Interviewer: The target is cytidine deaminase from an Eisenbacteria bacterium: MSIPWSALTRAARDAARRAHAPYSGFHVGAALVDRTGRVFVGANLENVAYPLGVCAERVALADWRARGGAPLIGVVVFTATDRPTPPCGLCRDALLRFAPGAQICLATQRARTGPWTASDFVPSPEVHS

The starting nanobody, numbered sequentially, is: QVQLVESGGGLVQAGGSLRLSCAASGATFSILAMTWFRQAPGKEREFVAAVNSSGDYTTYLPSVKGRFTISRDNAKNTVYLQMSSLKPEDTAVYYCGGGLLISDSNADYYDYWGQGTQVTVSS

The predicted pose of the binder on its target:
């Protein structure tokens, strides 16, 4: 099926309203769609010990896994900011592993950009080690 | 623009069966996922069943699984809900909905709705 980007963006934006971001105020929602048309959502959850926080994309992937979703075809990451924000390194790795062929769009209230794949967010042959 | 019209509701005794139909008019039925929700008096709308556009994926409210079957006929632009082994707690207005995404809990993911058909199950 083709990816319903506008519907998926609305799902991601609605999920962002449930974000827990008391430290940054940075509200992020993610919505995934599988090949059967099912939607899976997540919002970021900050922690005062920042390595223990969870990004929206990984929350949505956990929902997808727990509910036995089919292969993922589309992802929207919505950020309640003026500019789209790419996935962080941990979320890029998770998308590469669990949604390797999925198309990814980044959205704000004003814009949607993409689509890309998870490999498009690698800045060069990876040399961070 | 899609318009949805439900039919087939009525009064039935417990243990009985009904078949609900939802006829779509307008464009693009074949790309929509279709759903049934229900609403009993004084309660929130409740997901009942959904089928994706190709018909190869279905999902059900656990309390109706095994008793209700959703199906679609894309040649007739119609979705059906076959209801068997009906119980008084199945009494509700049943709404047909359509959208590009499937949710088994959130009616807001569906863009089109019918006006509903009453199902009443007597004991």

Designer: All structures and binding changes here come from a model's prediction of each variant's interface, not from measurement.

Interviewer: What do L100F and L101S do in the binder's CDR3 loop?

Designer: Predicted affinity is far lower. Originally, binder L100 rests against target P4, while L101 sits in a hydrophobic patch formed by target P4, A7, L8, V33 and V39. The variant has no reliable placement. A small, polar serine probably cannot cover that patch, though either mutation could contribute.

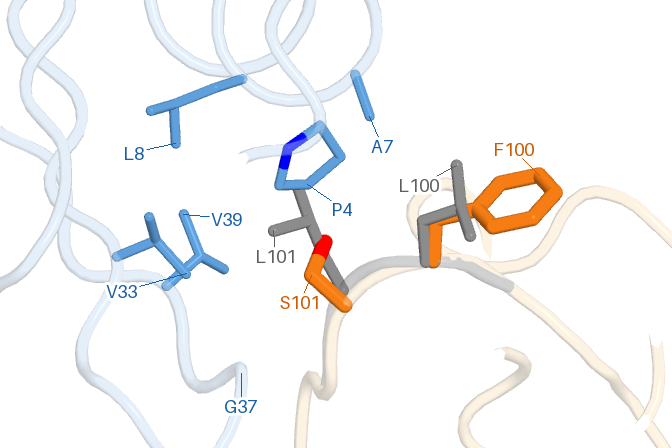
L100F and L101S are overlaid on the earlier pose near target P4, L8 and V39, with old side chains gray, new ones orange and target residues blue. The close-ups each come from a single predicted structure, whose polar contacts are dashed; the text goes by what most predictions agree on, which may be fewer bonds.

Interviewer: What about N52Y, in CDR2?

Designer: It ranks far below the starting design. Binder N52 hydrogen-bonds to the backbone of target T36, and with tyrosine the binding mode becomes uncertain. The ring may be too bulky for such a close approach to this target loop.

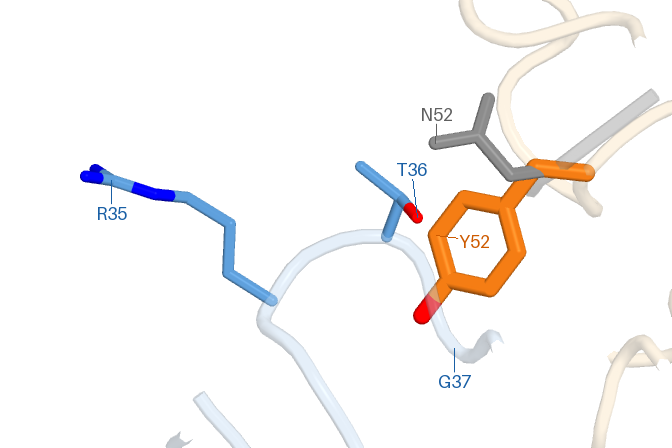
N52Y is shown beside target R35, T36 and G37.

Interviewer: And L101I with D111L, both in CDR3?

Designer: That design scores far below the start too, without a convincing pose. Leucine cannot keep binder D111's salt bridge to target R10, and isoleucine, branching nearer the backbone, may fit the hydrophobic patch poorly. Their effects cannot be separated.

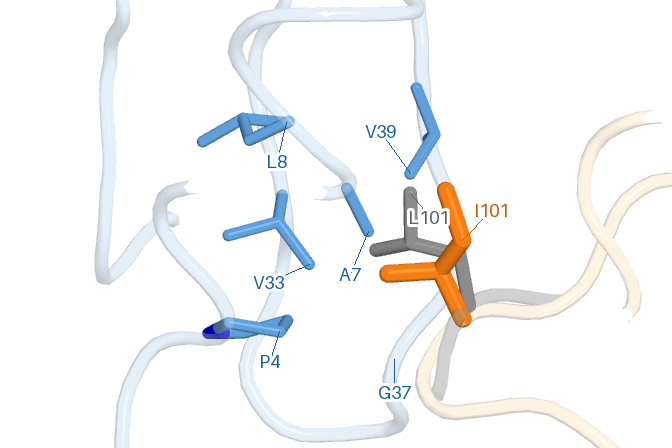
L101I is shown among target P4, A7, L8, V33 and V39.

Interviewer: How does Y57F fare in CDR2?

Designer: It ranks higher and becomes the working design. The ring still lies against target T36 and R38, but removing the hydroxyl removes a hydrogen bond to R38. That bond appears dispensable, although the contacts don't explain the gain.

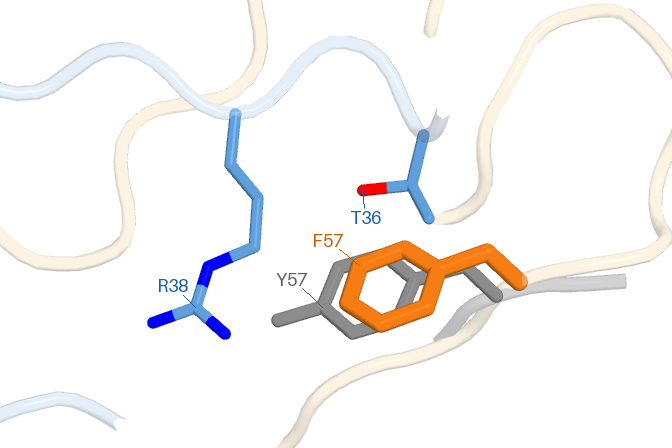
Y57F is shown with target T36 and R38.

Interviewer: What happens with L101V and I102Q?

Designer: They are predicted to diminish binding sharply, leaving the placement unresolved. Binder I102 makes backbone hydrogen bonds with target strand residues G37 and V39, and packs against G37 and R38. Polar glutamine may support that pairing poorly, while the shorter valine may underfill the neighboring patch.

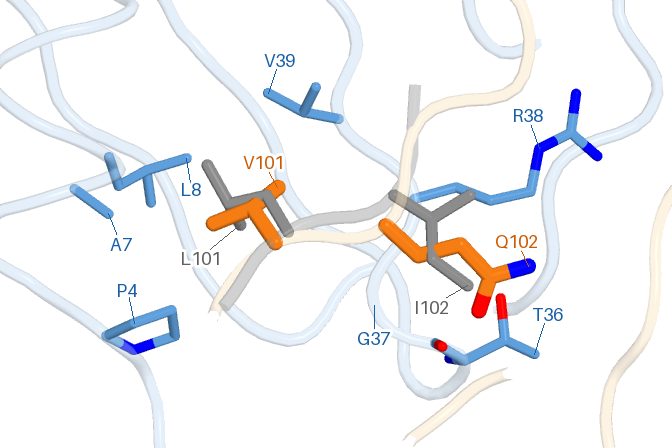
L101V and I102Q are overlaid on the earlier pose near target L8, G37, R38 and V39.

Interviewer: How about I102L with S105D?

Designer: Predicted affinity is higher, so both join the working design. Binder L102 keeps the backbone pairing and the packing against target R38, though not against G37. Binder S105 has no persistent contact, whereas D105 joins D104 in salt-bridging to R67 on a target helix. The added charge pairing is a plausible cause, but leucine may also help.

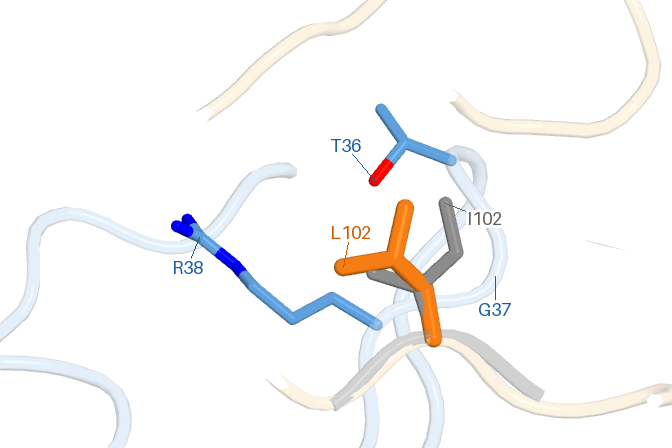
I102L is shown alongside target T36, G37 and R38.

Interviewer: What does D111E do?

Designer: The ranking is essentially unchanged, and D111 stays. Glutamate keeps the charge but loses the salt bridge to target R10, making no lasting contact. This suggests that the bridge contributes little.

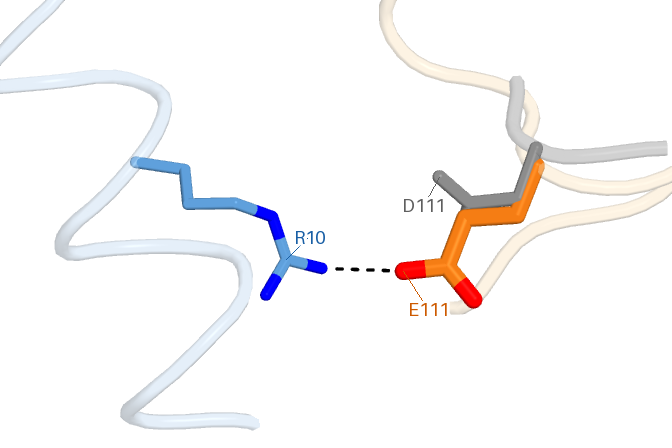
D111E is shown with target R10.

Interviewer: And L100G with N106Y?

Designer: The pair ranks far worse, with no dependable pose. Glycine removes the side chain that meets target P4 and may loosen CDR3. Binder N106 has no regular target contact, but a large ring there could also disturb the loop.

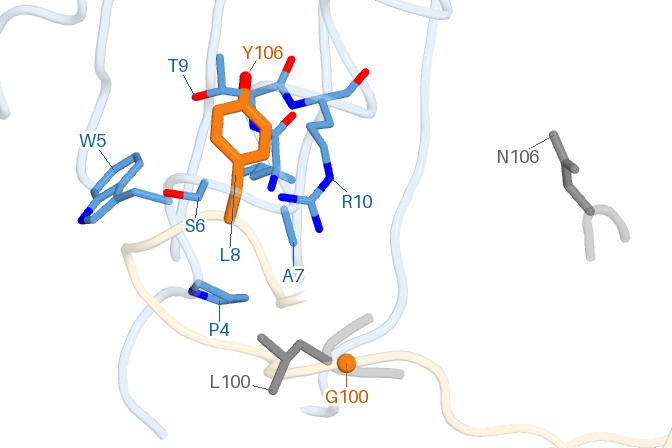
L100G and N106Y are overlaid on the earlier pose beside target P4 through R10.

Interviewer: What comes of L101V with D104R?

Designer: Predicted affinity is much lower, and the placement is uncertain. Arginine replaces binder D104's attraction to target R67 with likely repulsion. Valine again shortens the side chain in the hydrophobic patch, so either mutation could be responsible.

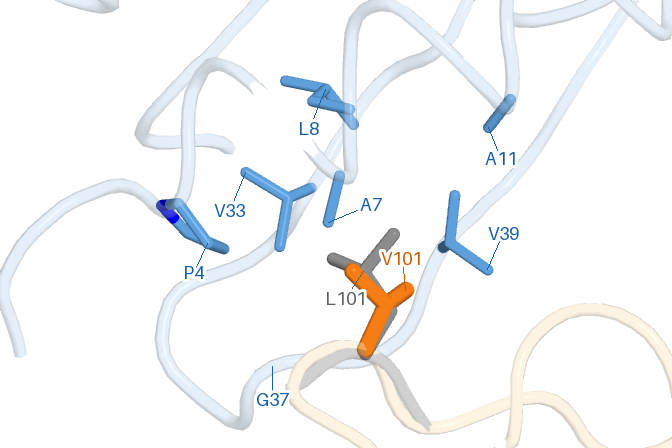
L101V is overlaid on the earlier pose among target P4, A7, L8, V33 and V39.

Interviewer: What if F57Y restores the original tyrosine?

Designer: It scores about level with the working design, which keeps F57. The hydrogen bond to target R38 returns, and packing against T36 and R38 persists. Phenylalanine's earlier advantage doesn't show in this background, so neither ring is consistently preferred.

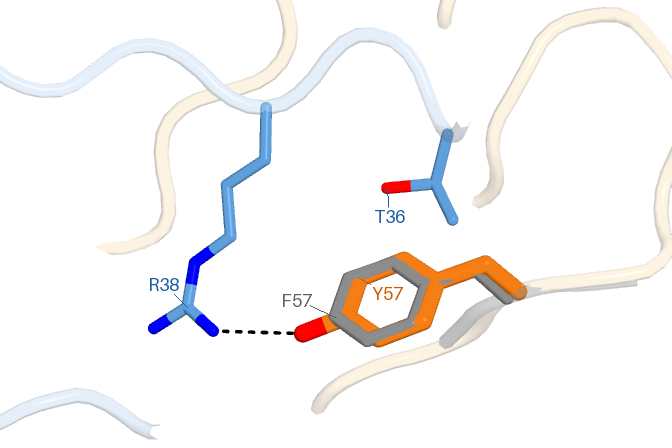
F57Y is shown beside target T36 and R38.

Interviewer: How does F57Q do with S103T?

Designer: That design ranks much lower and cannot be placed reliably. Glutamine removes the flat aromatic surface that probably suits target T36 and R38. Binder S103 only grazes target V39, but threonine's branching might alter CDR3, so the cause remains open.

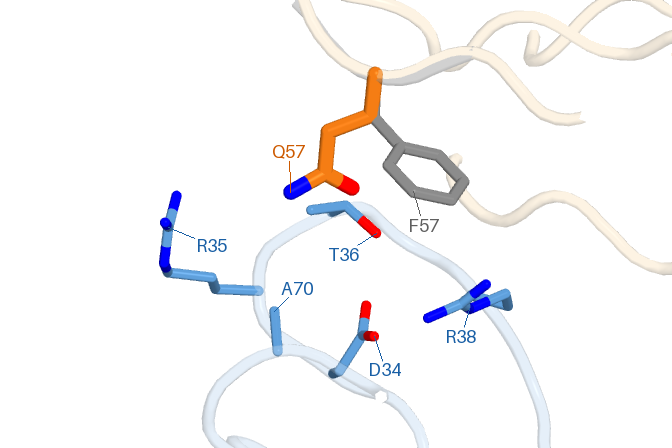
F57Q is overlaid on the earlier pose near target R35, T36 and R38.

Interviewer: And F57Y together with L100Y?

Designer: This pair is predicted to boost binding, and both enter the working design. Binder Y57 regains its hydrogen bond to target R38, and Y100 contacts target P4 as leucine does. Since F57Y alone makes no clear difference, L100Y probably supplies the gain, at least alongside Y57. Aromatic rings often stack well against proline.

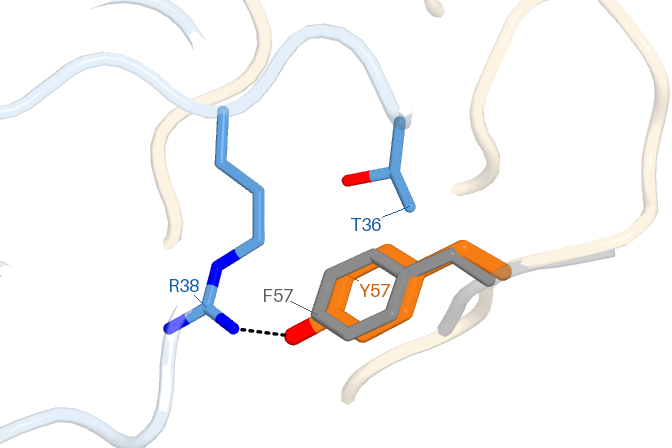
F57Y is drawn with target T36 and R38.

Interviewer: What do L101M and L102Q give?

Designer: Much lower predicted affinity, with no settled pose. Methionine is hydrophobic but longer and more flexible than leucine, and may match the patch less well. Glutamine again puts a polar group where the binder packs against target R38. Either could explain the loss.

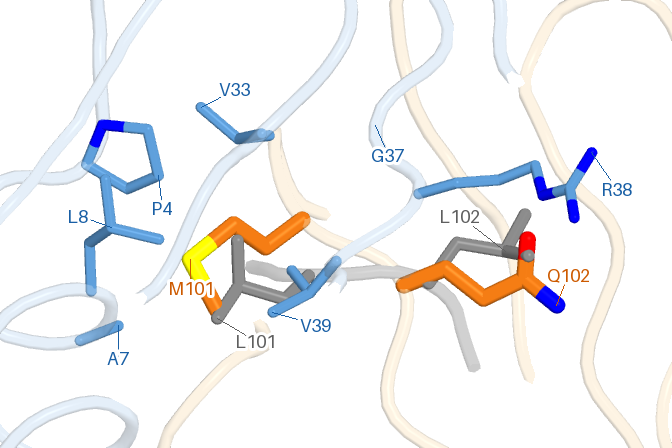
L101M and L102Q are shown near target P4, L8, V33, R38 and V39.

Interviewer: How does D56N fare with D104N?

Designer: Together they are predicted to diminish binding greatly, leaving the pose in doubt. Binder D56, in CDR2, only brushes target R35, while neutral N104 cannot keep the salt bridge to target R67. Losing that bridge may matter, but this design doesn't isolate it.

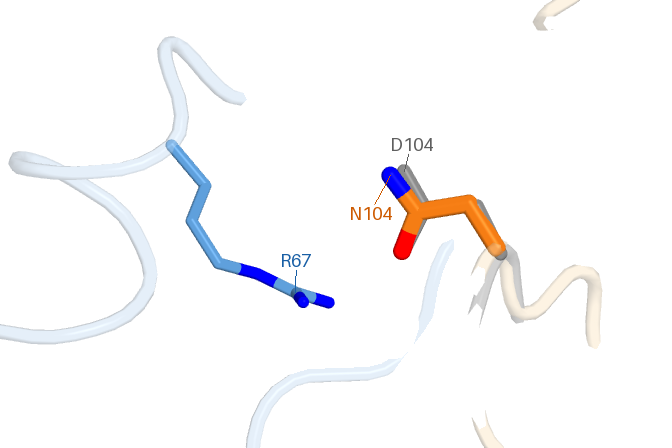
D104N is overlaid on the earlier pose beside target R67.

Interviewer: What about L102Y by itself?

Designer: It scores far below the working design. Leucine pairs with the target strand and leans on its R38, whereas tyrosine yields no trustworthy arrangement. Although the hydrogen bonds here use the backbone, the side chain evidently matters, perhaps because a large ring crowds the pairing.

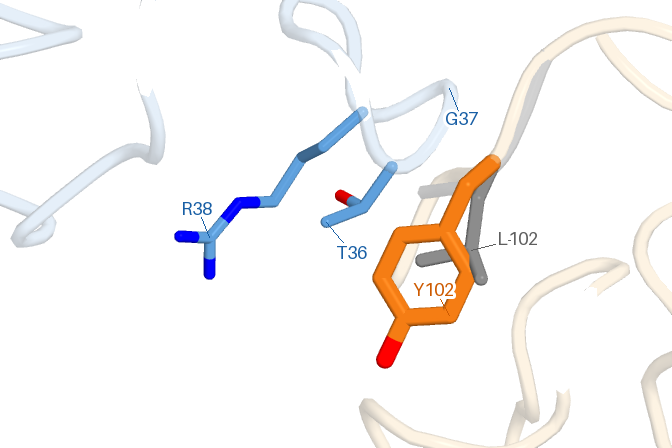
L102Y is shown beside target T36, G37 and R38.

Interviewer: And Y100F with L102T?

Designer: They rank far worse. Yet binder F100 still meets target P4, and T102 retains the backbone bonds to target G37 and V39 and the packing against R38. The contacts don't account for the drop, which could involve the missing tyrosine hydroxyl or the smaller, more polar threonine.

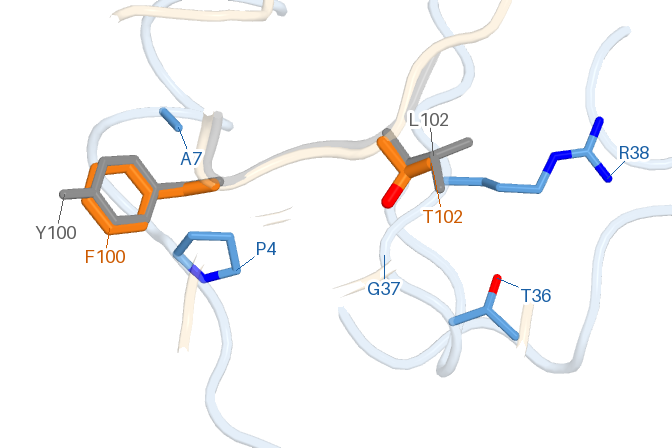
Y100F and L102T are shown near target P4, G37 and R38.

Interviewer: Which design comes out best overall?

Designer: The one carrying L100Y, I102L and S105D, with position 57 back at tyrosine. It ranks far above the start, with moderate confidence in its predicted interface. Its sequence is: QVQLVESGGGLVQAGGSLRLSCAASGATFSILAMTWFRQAPGKEREFVAAVNSSGDYTTYLPSVKGRFTISRDNAKNTVYLQMSSLKPEDTAVYYCGGGYLLSDDNADYYDYWGQGTQVTVSS

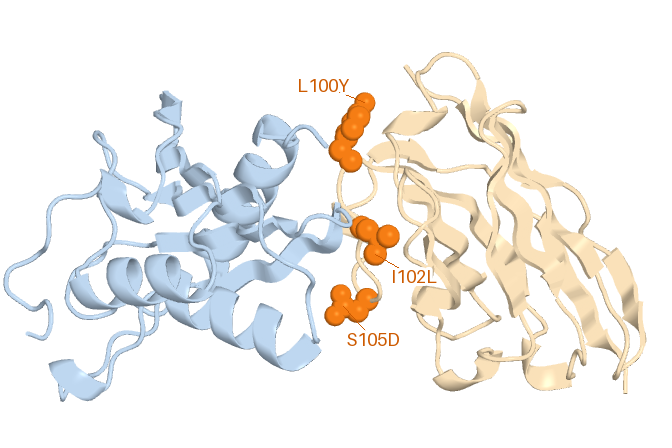
The final complex shows the target in pale blue and the binder in pale orange, with the L100Y, I102L and S105D side chains as orange spheres.

Interviewer: So what does this target want from a binder?

Designer: The predictions favor leucine at binder 101 in the hydrophobic patch, leucine at 102 pairing with the target strand, and tyrosine at 100 against target P4. They also favor aspartates at 104 and 105 facing target R67, asparagine at 52 reaching the backbone of target T36, and either phenylalanine or tyrosine at 57 against target T36 and R38. Binder Y109 packs against target A11 and V39 but is never varied, while the bridge to target R10 looks optional.

The clearest things to avoid are tyrosines at binder 52 and 102. Paired mutations also caution, less directly, against replacing L101, putting glycine at 100, glutamine at 57 or polar residues at 102, and removing the negative charge at 104.